# Designing a minibinder for a family 25 glycosyl hydrolase

The target is a family 25 glycosyl hydrolase from Enterobacterales, possibly a single domain of it.

Target sequence: MENKWNWALIDRVVYINLRERHDRDIQIRKELQRLAIPEDKIQRFEAISVSDCRGFKEGTLGCVKSHKAVLEMARQEKWRNVLVLEDDMAFNDHQTLPAAIHAFFNKLDALHWDVAFLAASYFIVNSVDESLLRVKFAYCANSYIVNAHYYDTLIANYAETIQGLEEGTYELGLDSNWIKLMETDHWFGIYPNAGYQRPGKSDIRGGEYDGTSDFTRSMEEMRYYGSY

Starting binder sequence: MSEEREHIRKIVRRFFERHEDDIRDFLDDDGDGDISPGELLDEIVENRDDAEKMIRKVRERLRKNPDNGFLQELYRFFRFVEFLLKEEE

The two are predicted to dock like this:
């Protein structure tokens, strides 16, 4: 019942998942079930795959195209907002997390906001209060909410990224090119992060890279990065 | 060294300490095994061109190993350092 309240302010939850990654589909569905997100709000988006090569550029291009397509769908369907997830998103402390997310949504509802992170690799923030950040510099598109008035702005930014990748004049992903929007626009984030990117990628020596620490920077550290 | 550069130095030091083994492995594999993480830190903080050089090296490694999680994070971090160095100007 209380988890139902946490999700009433979110129109749709869309997760991006490659057809061949059944393991990640199962994983993200379990995460969403633990949060008691209403099933009728959850939608799988089959990730766009750029053919012939799985290099960094081609994987990045498929990723940007997928995120753009999700926002185009949200715009066409006239959702008031959309929570976009990647299939390697993992949520923290499930017992208390729904209440924290609900409080965060209520704070956002009282503000003019464009994008709100449930999880990101925050580098530069201003603290609005103990659980609400104004985000100035952050990577990672694992879990973010877009307000309907901002769909066109972010779609255009993703289109710019796609064009640069295709022409060879740009080699960065969506989560780098969007940072310039944070400087002037109303990007917020929950603190502490609601989750992190699940480990599964390689380190230099062929072991598993655990990037969880990239989602757990302290307020002191994030303020230190921005204090100058 | 300016106050801004000392701030950037501390940021890079924290990242290198957090990822010390991976930084050393990166340097060894790149043929820069004679340079220590501390020497690399000093070079990056001294000027933007050295940060740009590292960004190019990391990008080349990513083209060969696109799913390497540490190389992805290292690329992001050096882009952040480049941003900080540009703001100092």
């Amino acid at each position: 019942m209380e988890n139902k309240w946490n999700w009433a302010l979110i129109d749709r939850v869309v997760y991006i998942n490659l057809r061949e990654r059944h393991d990640r589909d199962i994983q993200i569905r379990k995460e969403l079930q633990r949060l008691a997100i209403p099933e009728d709000k959850i939608q799988r988006f089959e990730a766009i795959s750029v053919s012939d090569c799985r290099g960094f550029k081609e994987g990045t291009l498929g990723c940007v195209k997928s995120h753009k397509a999700v926002l185009e769908m949200a715009r066409q369907e006239k959702w008031r907002n959309v929570l976009v997830l990647e299939d390697d998103m993992a949520f923290n402390d499930h017992q208390t997390l729904p209440a924290a997310i609900h409080a965060f949504f209520n704070k956002l509802d009282a503000l003019h906001w464009d994008v709100a992170f449930l999880a990101a690799s925050y580098f530069i923030v201003n603290s609005v209060d103990e659980s609400l950040l104004r985000v100035k510099f952050a990577y990672c598109a694992n879990s973010y909410i877009v307000n309907a008035h901002y769909y066109d702005t972010l779609i255009a930014n993703y289109a710019e990224t796609i064009q640069g990748l295709e022409e060879g004049t740009y080699e960065l992903g969506l989560d780098s090119n969007w940072i310039k929007l944070m400087e002037t626009d109303h990007w917020f984030g929950i603190y502490p992060n609601a989750g992190y990117q699940r480990p599964g990628k390689s380190d230099i020596r062929g072991g598993e890279y655990d990037g969880t620490s990239d989602f757990t920077r302290s307020m002191e550290e994030m303020r230190y990065y921005g204090s100058y | 060294m300016s106050e801004e550069r000392e701030h950037i130095r501390k940021i890079v030091r924290r990242f290198f300490e957090r990822h010390e083994d991976d930084i050393r492995d990166f340097l060894d594999d790149d043929g820069d095994g004679d340079i220590s993480p501390g020497e690399l830190l000093d070079e990056i903080v001294e000027n933007r061109d050295d940060a740009e050089k590292m960004i190019r090296k990391v990008r080349e490694r990513l083209r060969k190993n696109p799913d390497n999680g540490f190389l992805q994070e290292l690329y992001r971090f050096f882009r952040f350092v480049e941003f900080l160095l540009k703001e100092e100007e």

Every structure and binding outcome described here is computed rather than measured.

## 1. Candidate R59M

Problem: The binder's R59, in helix 3, forms a salt bridge with target E171. What happens when methionine replaces it?

Solution: The candidate is favored by the calculation, and R59M enters the baseline. M59 keeps contact with E171 and also reaches target F56. A flexible, nonpolar side chain probably suits that aromatic neighbor well enough to outweigh the lost charge pair.

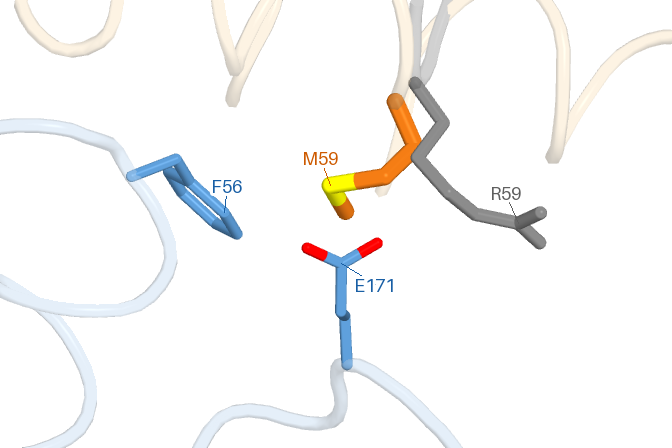
R59M beside target F56 and E171, with the old side chain in gray, the new one in orange and target residues in blue. Each close-up shows one of several predicted models, with close polar atoms joined by dashes; the description keeps to bonds found in a majority of the models.

## 2. Candidate R63A/P66Q/D67T

Problem: The binder's R63 pairs with target E171, while in the following loop P66 rests against target G55 and F56, and D67 makes a backbone hydrogen bond to target S202. How does replacing all three fare?

Solution: It comes out far behind in the prediction and is dropped. None of the new residues holds a steady contact, the binder shifts, and its M59 loses F56 and E171. Removing the rigid proline may unsettle the loop, though no edit is isolated here.

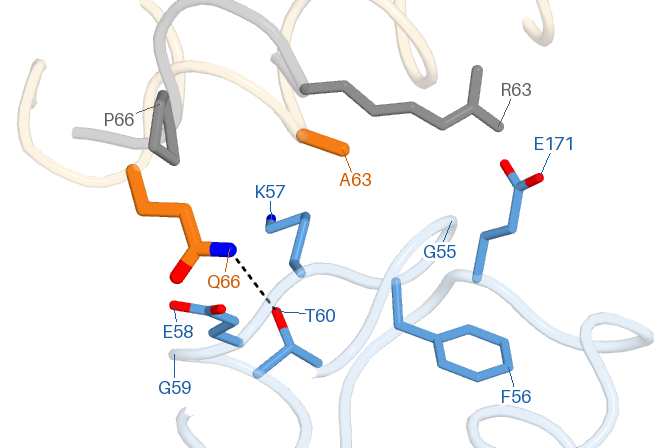
P66Q and R63A near target G55, F56 and E171.

## 3. Candidate L84M

Problem: L84, in binder helix 4, lies against target Y228. How does methionine compare?

Solution: This candidate is expected to be a weaker binder, so leucine stays. M84 still meets Y228, and the contacts do not explain the difference.

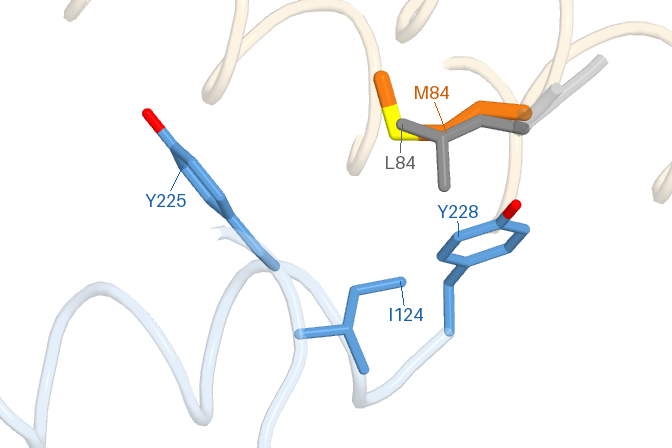
L84M with target I124, Y225 and Y228.

## 4. Candidate K10R/M59T/F80K

Problem: The binder's K10 touches target Y224, and its M59 touches F56 and E171. Its F80 sits among target F123, I124, F137 and Y225, with a backbone hydrogen bond to Y139. What do these edits do together?

Solution: The calculation strongly disfavors them, leaving the baseline unchanged. The binder can no longer be placed reliably. A charged lysine in the hydrophobic patch around position 80 is a plausible cause, but the other edits may contribute.

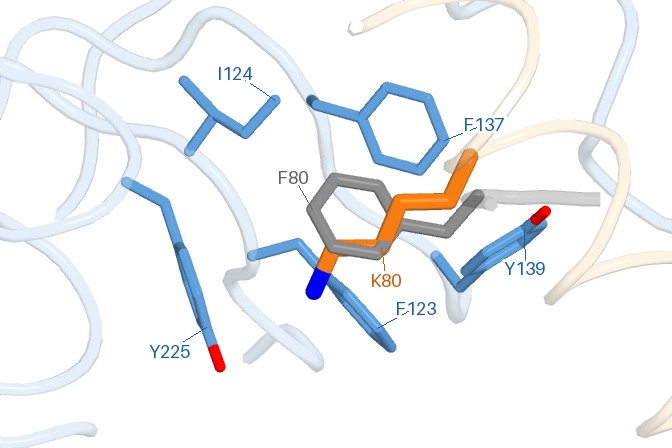
F80K among target F123, I124, F137, Y139 and Y225.

## 5. Candidate E4D/R63D/F70Y

Problem: On the binder, E4 grazes target Y228, R63 pairs with target E171, and F70 in helix 4 leans on target I204 and Y209. What follows from two aspartates and a tyrosine?

Solution: The candidate falls far behind in the prediction and is set aside. The binder moves, Y70 trades I204 for S202, and D4 and D63 make only glancing contacts. The salt bridge from binder D25 to target R205 also disappears. The added hydroxyl may fit poorly near I204, but its effect cannot be separated from the rest.

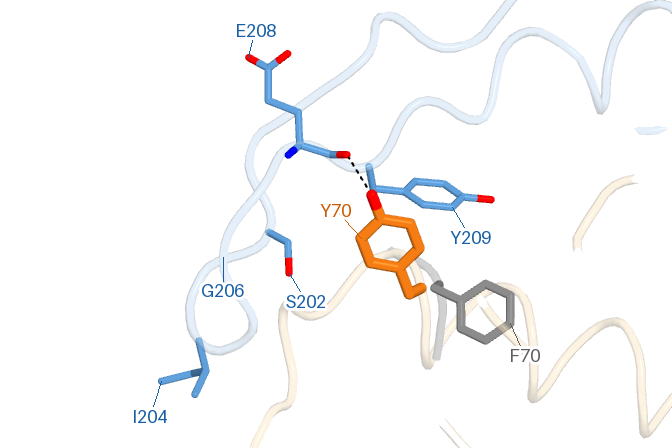
F70Y near target S202, I204 and Y209.

## 6. Candidate R14G

Problem: R14, in binder helix 1, rests on target Y224. Does removing its side chain matter?

Solution: The prediction is about level, and the baseline keeps R14. G14 has no lasting target contact, which suggests that the arginine adds little in this design.

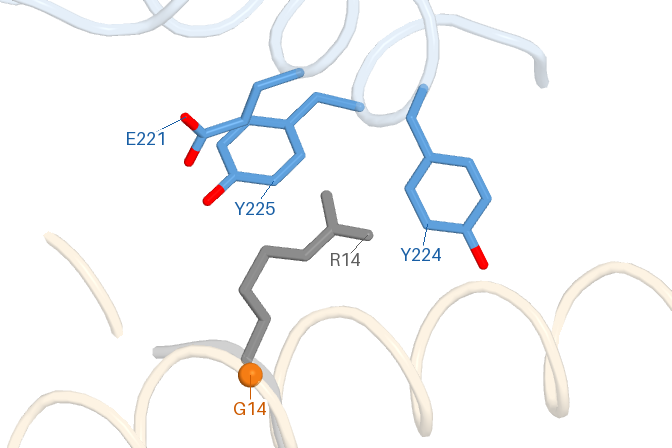
R14G near target E221, Y224 and Y225.

## 7. Candidate F26Y

Problem: F26, also in binder helix 1, contacts target I204. What does an added hydroxyl do?

Solution: F26Y is disfavored by the calculation and is not kept. Y26 still touches I204, but binder N68 and G69 lose their hydrogen bonds to the backbone of target D203 and S202. The larger, more polar ring may disturb the fit against this target loop.

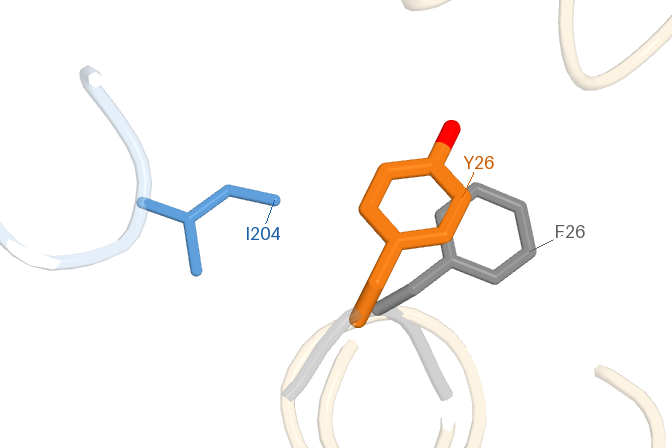
F26Y beside target I204.

## 8. Candidate F77H/R79H

Problem: In binder helix 4, F77 only brushes target F123, and R79 lies against target L172. How do two histidines fare?

Solution: The pair comes out far ahead in the prediction, and both edits join the baseline. H77 settles against F123, while H79 hydrogen-bonds to target Y139 and contacts target S176. In helix 1, binder H7 gives up a backbone bond to target Y224 and engages F123, I124 and M222. Compact rings that can also hydrogen-bond seem to suit this partly aromatic, partly polar surface, although neither edit is tested alone.

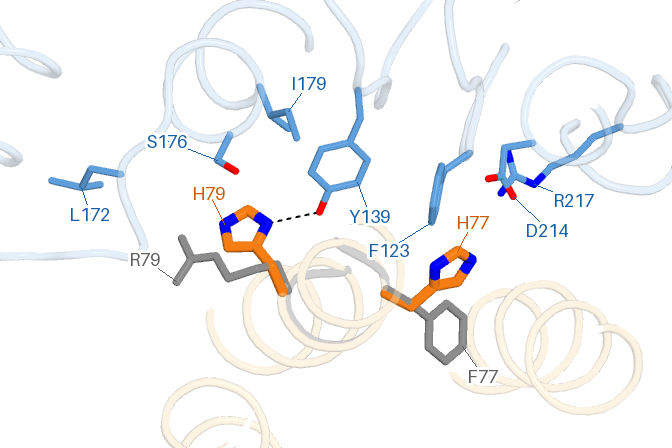
R79H and F77H with target F123, Y139, L172 and S176.

## 9. Candidate K10R/D32L/I55L

Problem: The binder's K10 now touches target E221 and hydrogen-bonds to the backbone of E220 and E221. Binder D32, in a loop, and I55, in helix 3, have no steady target partner. What is the effect of editing all three?

Solution: A stronger binder is expected, and all three edits are carried forward. R10 contacts target E221 and Y225 and bonds to the backbone of R223, while binder E3 gains target Y225 and G226. L55 just grazes target L172, and L32 makes no steady contact. Arginine's reach may help anchor helix 1, though the leucines could also contribute.

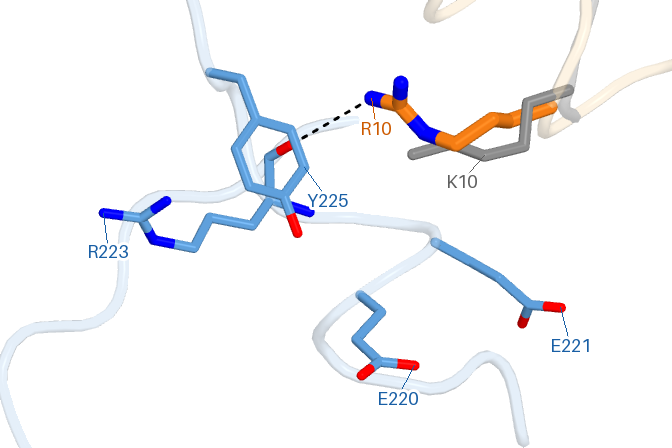
K10R with target E220, E221, R223 and Y225.

## 10. Candidate N68S/Y75A/R76K

Problem: The binder's N68 hydrogen-bonds to the backbone of target D203. Its Y75 touches target F56 and L172 and bonds to the backbone of G173, and its R76 contacts target Y139 and pairs with D175. What do smaller side chains change?

Solution: The calculation finds little difference, so the baseline stands. S68 keeps only faint contacts and A75 no steady ones, but K76 preserves the arginine's interactions. That retained salt bridge, with new contacts from binder R18 to target S213 and binder F83 to target K180, may cushion the losses.

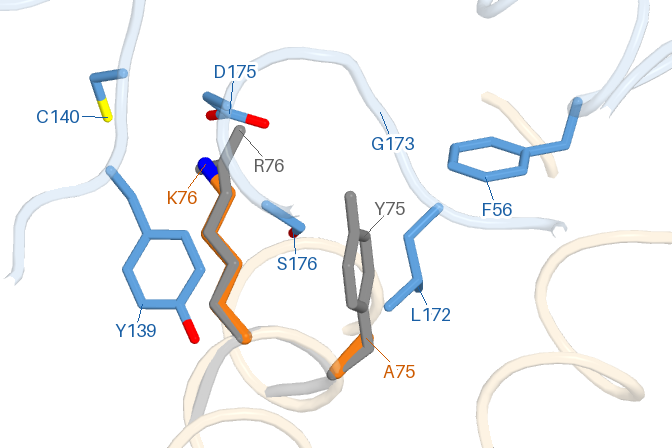
R76K and Y75A near target F56, Y139, L172 and D175.

## 11. Candidate R63E/D67G/Y75A

Problem: Binder R63 pairs with target E171, binder D67 bonds through its backbone to target S202, and binder Y75 meets target F56, L172 and G173. How does this combination compare?

Solution: It is roughly even in the prediction and is not adopted. E63 and G67 only skim the target, and A75 again loses contact. With Y75A tolerated in two combinations, the tyrosine appears less important than its contacts suggest.

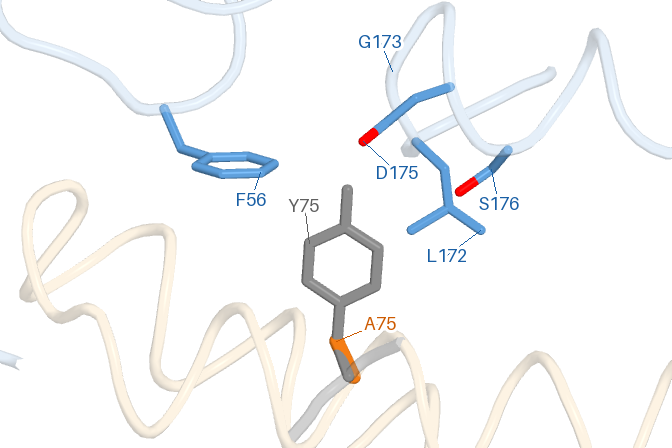
Y75A near target F56, L172 and G173.

## 12. Candidate R63E

Problem: Binder R63 forms a salt bridge with target E171. What does reversing its charge do on its own?

Solution: Predicted binding hardly changes, and R63 remains. E63 loses the bridge and sits near the similarly charged target E58. The bridge therefore seems dispensable in this baseline, which casts doubt on its loss as the explanation for candidates 2 and 5.

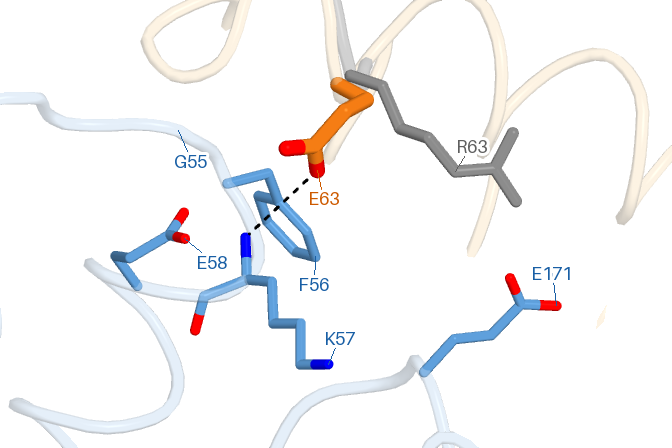
R63E near target F56, E58 and E171.

## 13. Candidate E3M/D22F/L71I

Problem: The binder's E3 contacts target Y224, Y225 and G226, with a hydrogen bond to the Y225 backbone. Its D22 lies near the like-charged target D203, and its L71 has no steady partner. How do three hydrophobic replacements fare?

Solution: The candidate is expected to be a much weaker binder and is discarded. No dependable bound arrangement emerges. Losing the polar side chain at position 3 might matter, but the contacts cannot identify the cause.

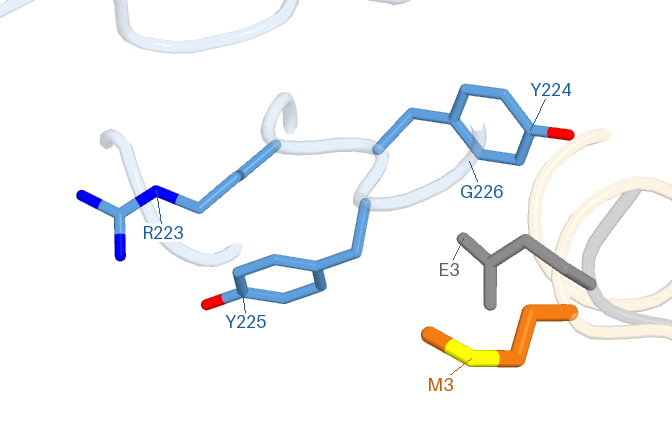
E3M beside target R223, Y224, Y225 and G226.

## 14. Candidate F15H/Q72T

Problem: F15, in binder helix 1, lightly touches target Y209 and D214, and Q72, in helix 4, hydrogen-bonds to target K201. What happens when both change?

Solution: The calculation has no clear preference, and the baseline holds. H15 keeps the same light contacts, while T72 lets go of K201. That hydrogen bond probably contributes little.

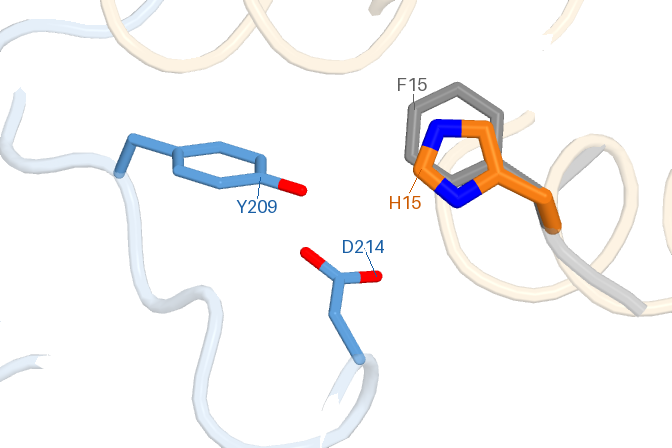
F15H near target Y209 and D214.

## 15. Candidate L71Q/E73L/F83L

Problem: In binder helix 4, L71 has no steady target contact, E73 lies against target Y209 and the like-charged D214, and F83 rests on target F137 and I179. What comes of replacing them?

Solution: These edits are heavily disfavored by the calculation, and none is kept. The binder's position becomes too uncertain to read contacts from. Glutamine at 71 might weaken the binder's own packing, or leucine at 83 might cover less hydrophobic surface, but the cause is unresolved.

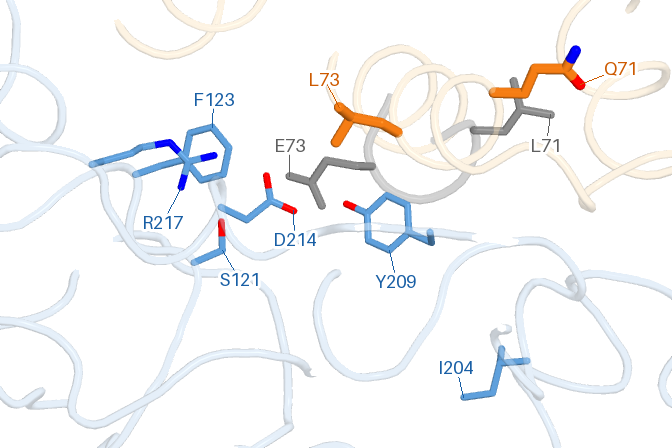
E73L and L71Q near target I204, Y209, D214 and R217.

## 16. Candidate E4Q

Problem: The binder's E4 now hydrogen-bonds to target Y224. How does its neutral counterpart compare?

Solution: Q4 is expected to bind about as well, and E4 stays. The glutamine only brushes Y224, while binder H7 gains contact with that ring, perhaps making up for the lost bond.

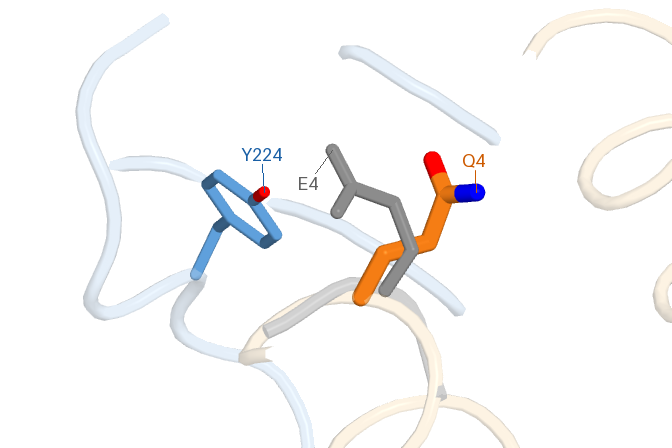
E4Q beside target Y224.

## 17. Candidate R10H

Problem: The binder's R10 touches target E221 and Y225 and bonds to the R223 backbone. What does histidine do here?

Solution: R10H comes out behind in the prediction, so arginine is retained. H10 reaches only E221, and binder E3 loses the contacts with Y225 and G226 that appeared in candidate 9. This suggests that a long, positive side chain helps hold the start of helix 1 against the target.

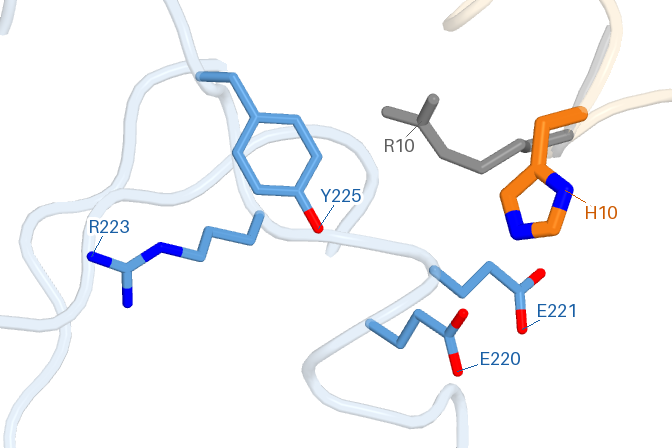
R10H with target E220, E221, R223 and Y225.

## What the target wants from a binder

The best design overall is candidate 9, which carries K10R/D32L/I55L/R59M/F77H/R79H. It comes out far ahead of the start in the prediction, with a confidently modelled interface.

Final binder sequence: MSEEREHIRRIVRRFFERHEDDIRDFLDDDGLGDISPGELLDEIVENRDDAEKMLRKVMERLRKNPDNGFLQELYRHFHFVEFLLKEEE

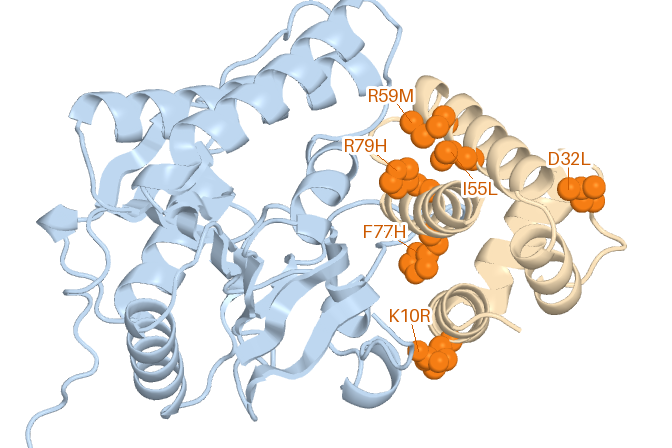
The final complex, with the target in pale blue, the binder in pale orange and side chains that differ from the start as orange spheres.

The predictions favor a binder whose helix 4 carries the center of the interface. Hydrophobic F80, F83 and L84 cover the patch formed by target F123, I124, F137 and I179. Beside them, histidines at 77 and 79, favored as a pair, meet target F123 and Y139, and a positive residue at 76 pairs with target D175.

On the flanks, the calculation favors methionine over arginine at binder position 59, next to target F56, and arginine over histidine at 10, next to target E221 to Y225. It also prefers phenylalanine at 26, against target I204, and leucine at 84. Binder positions 4, 14, 15, 63, 72 and 75 each tolerate a replacement in at least one candidate.

The single edits to avoid, by these predictions, are F26Y, L84M and R10H. Charge at binder position 80, tyrosine at 70, loss of P66 and changes at 71 also call for caution, although each appears only within strongly disfavored combinations.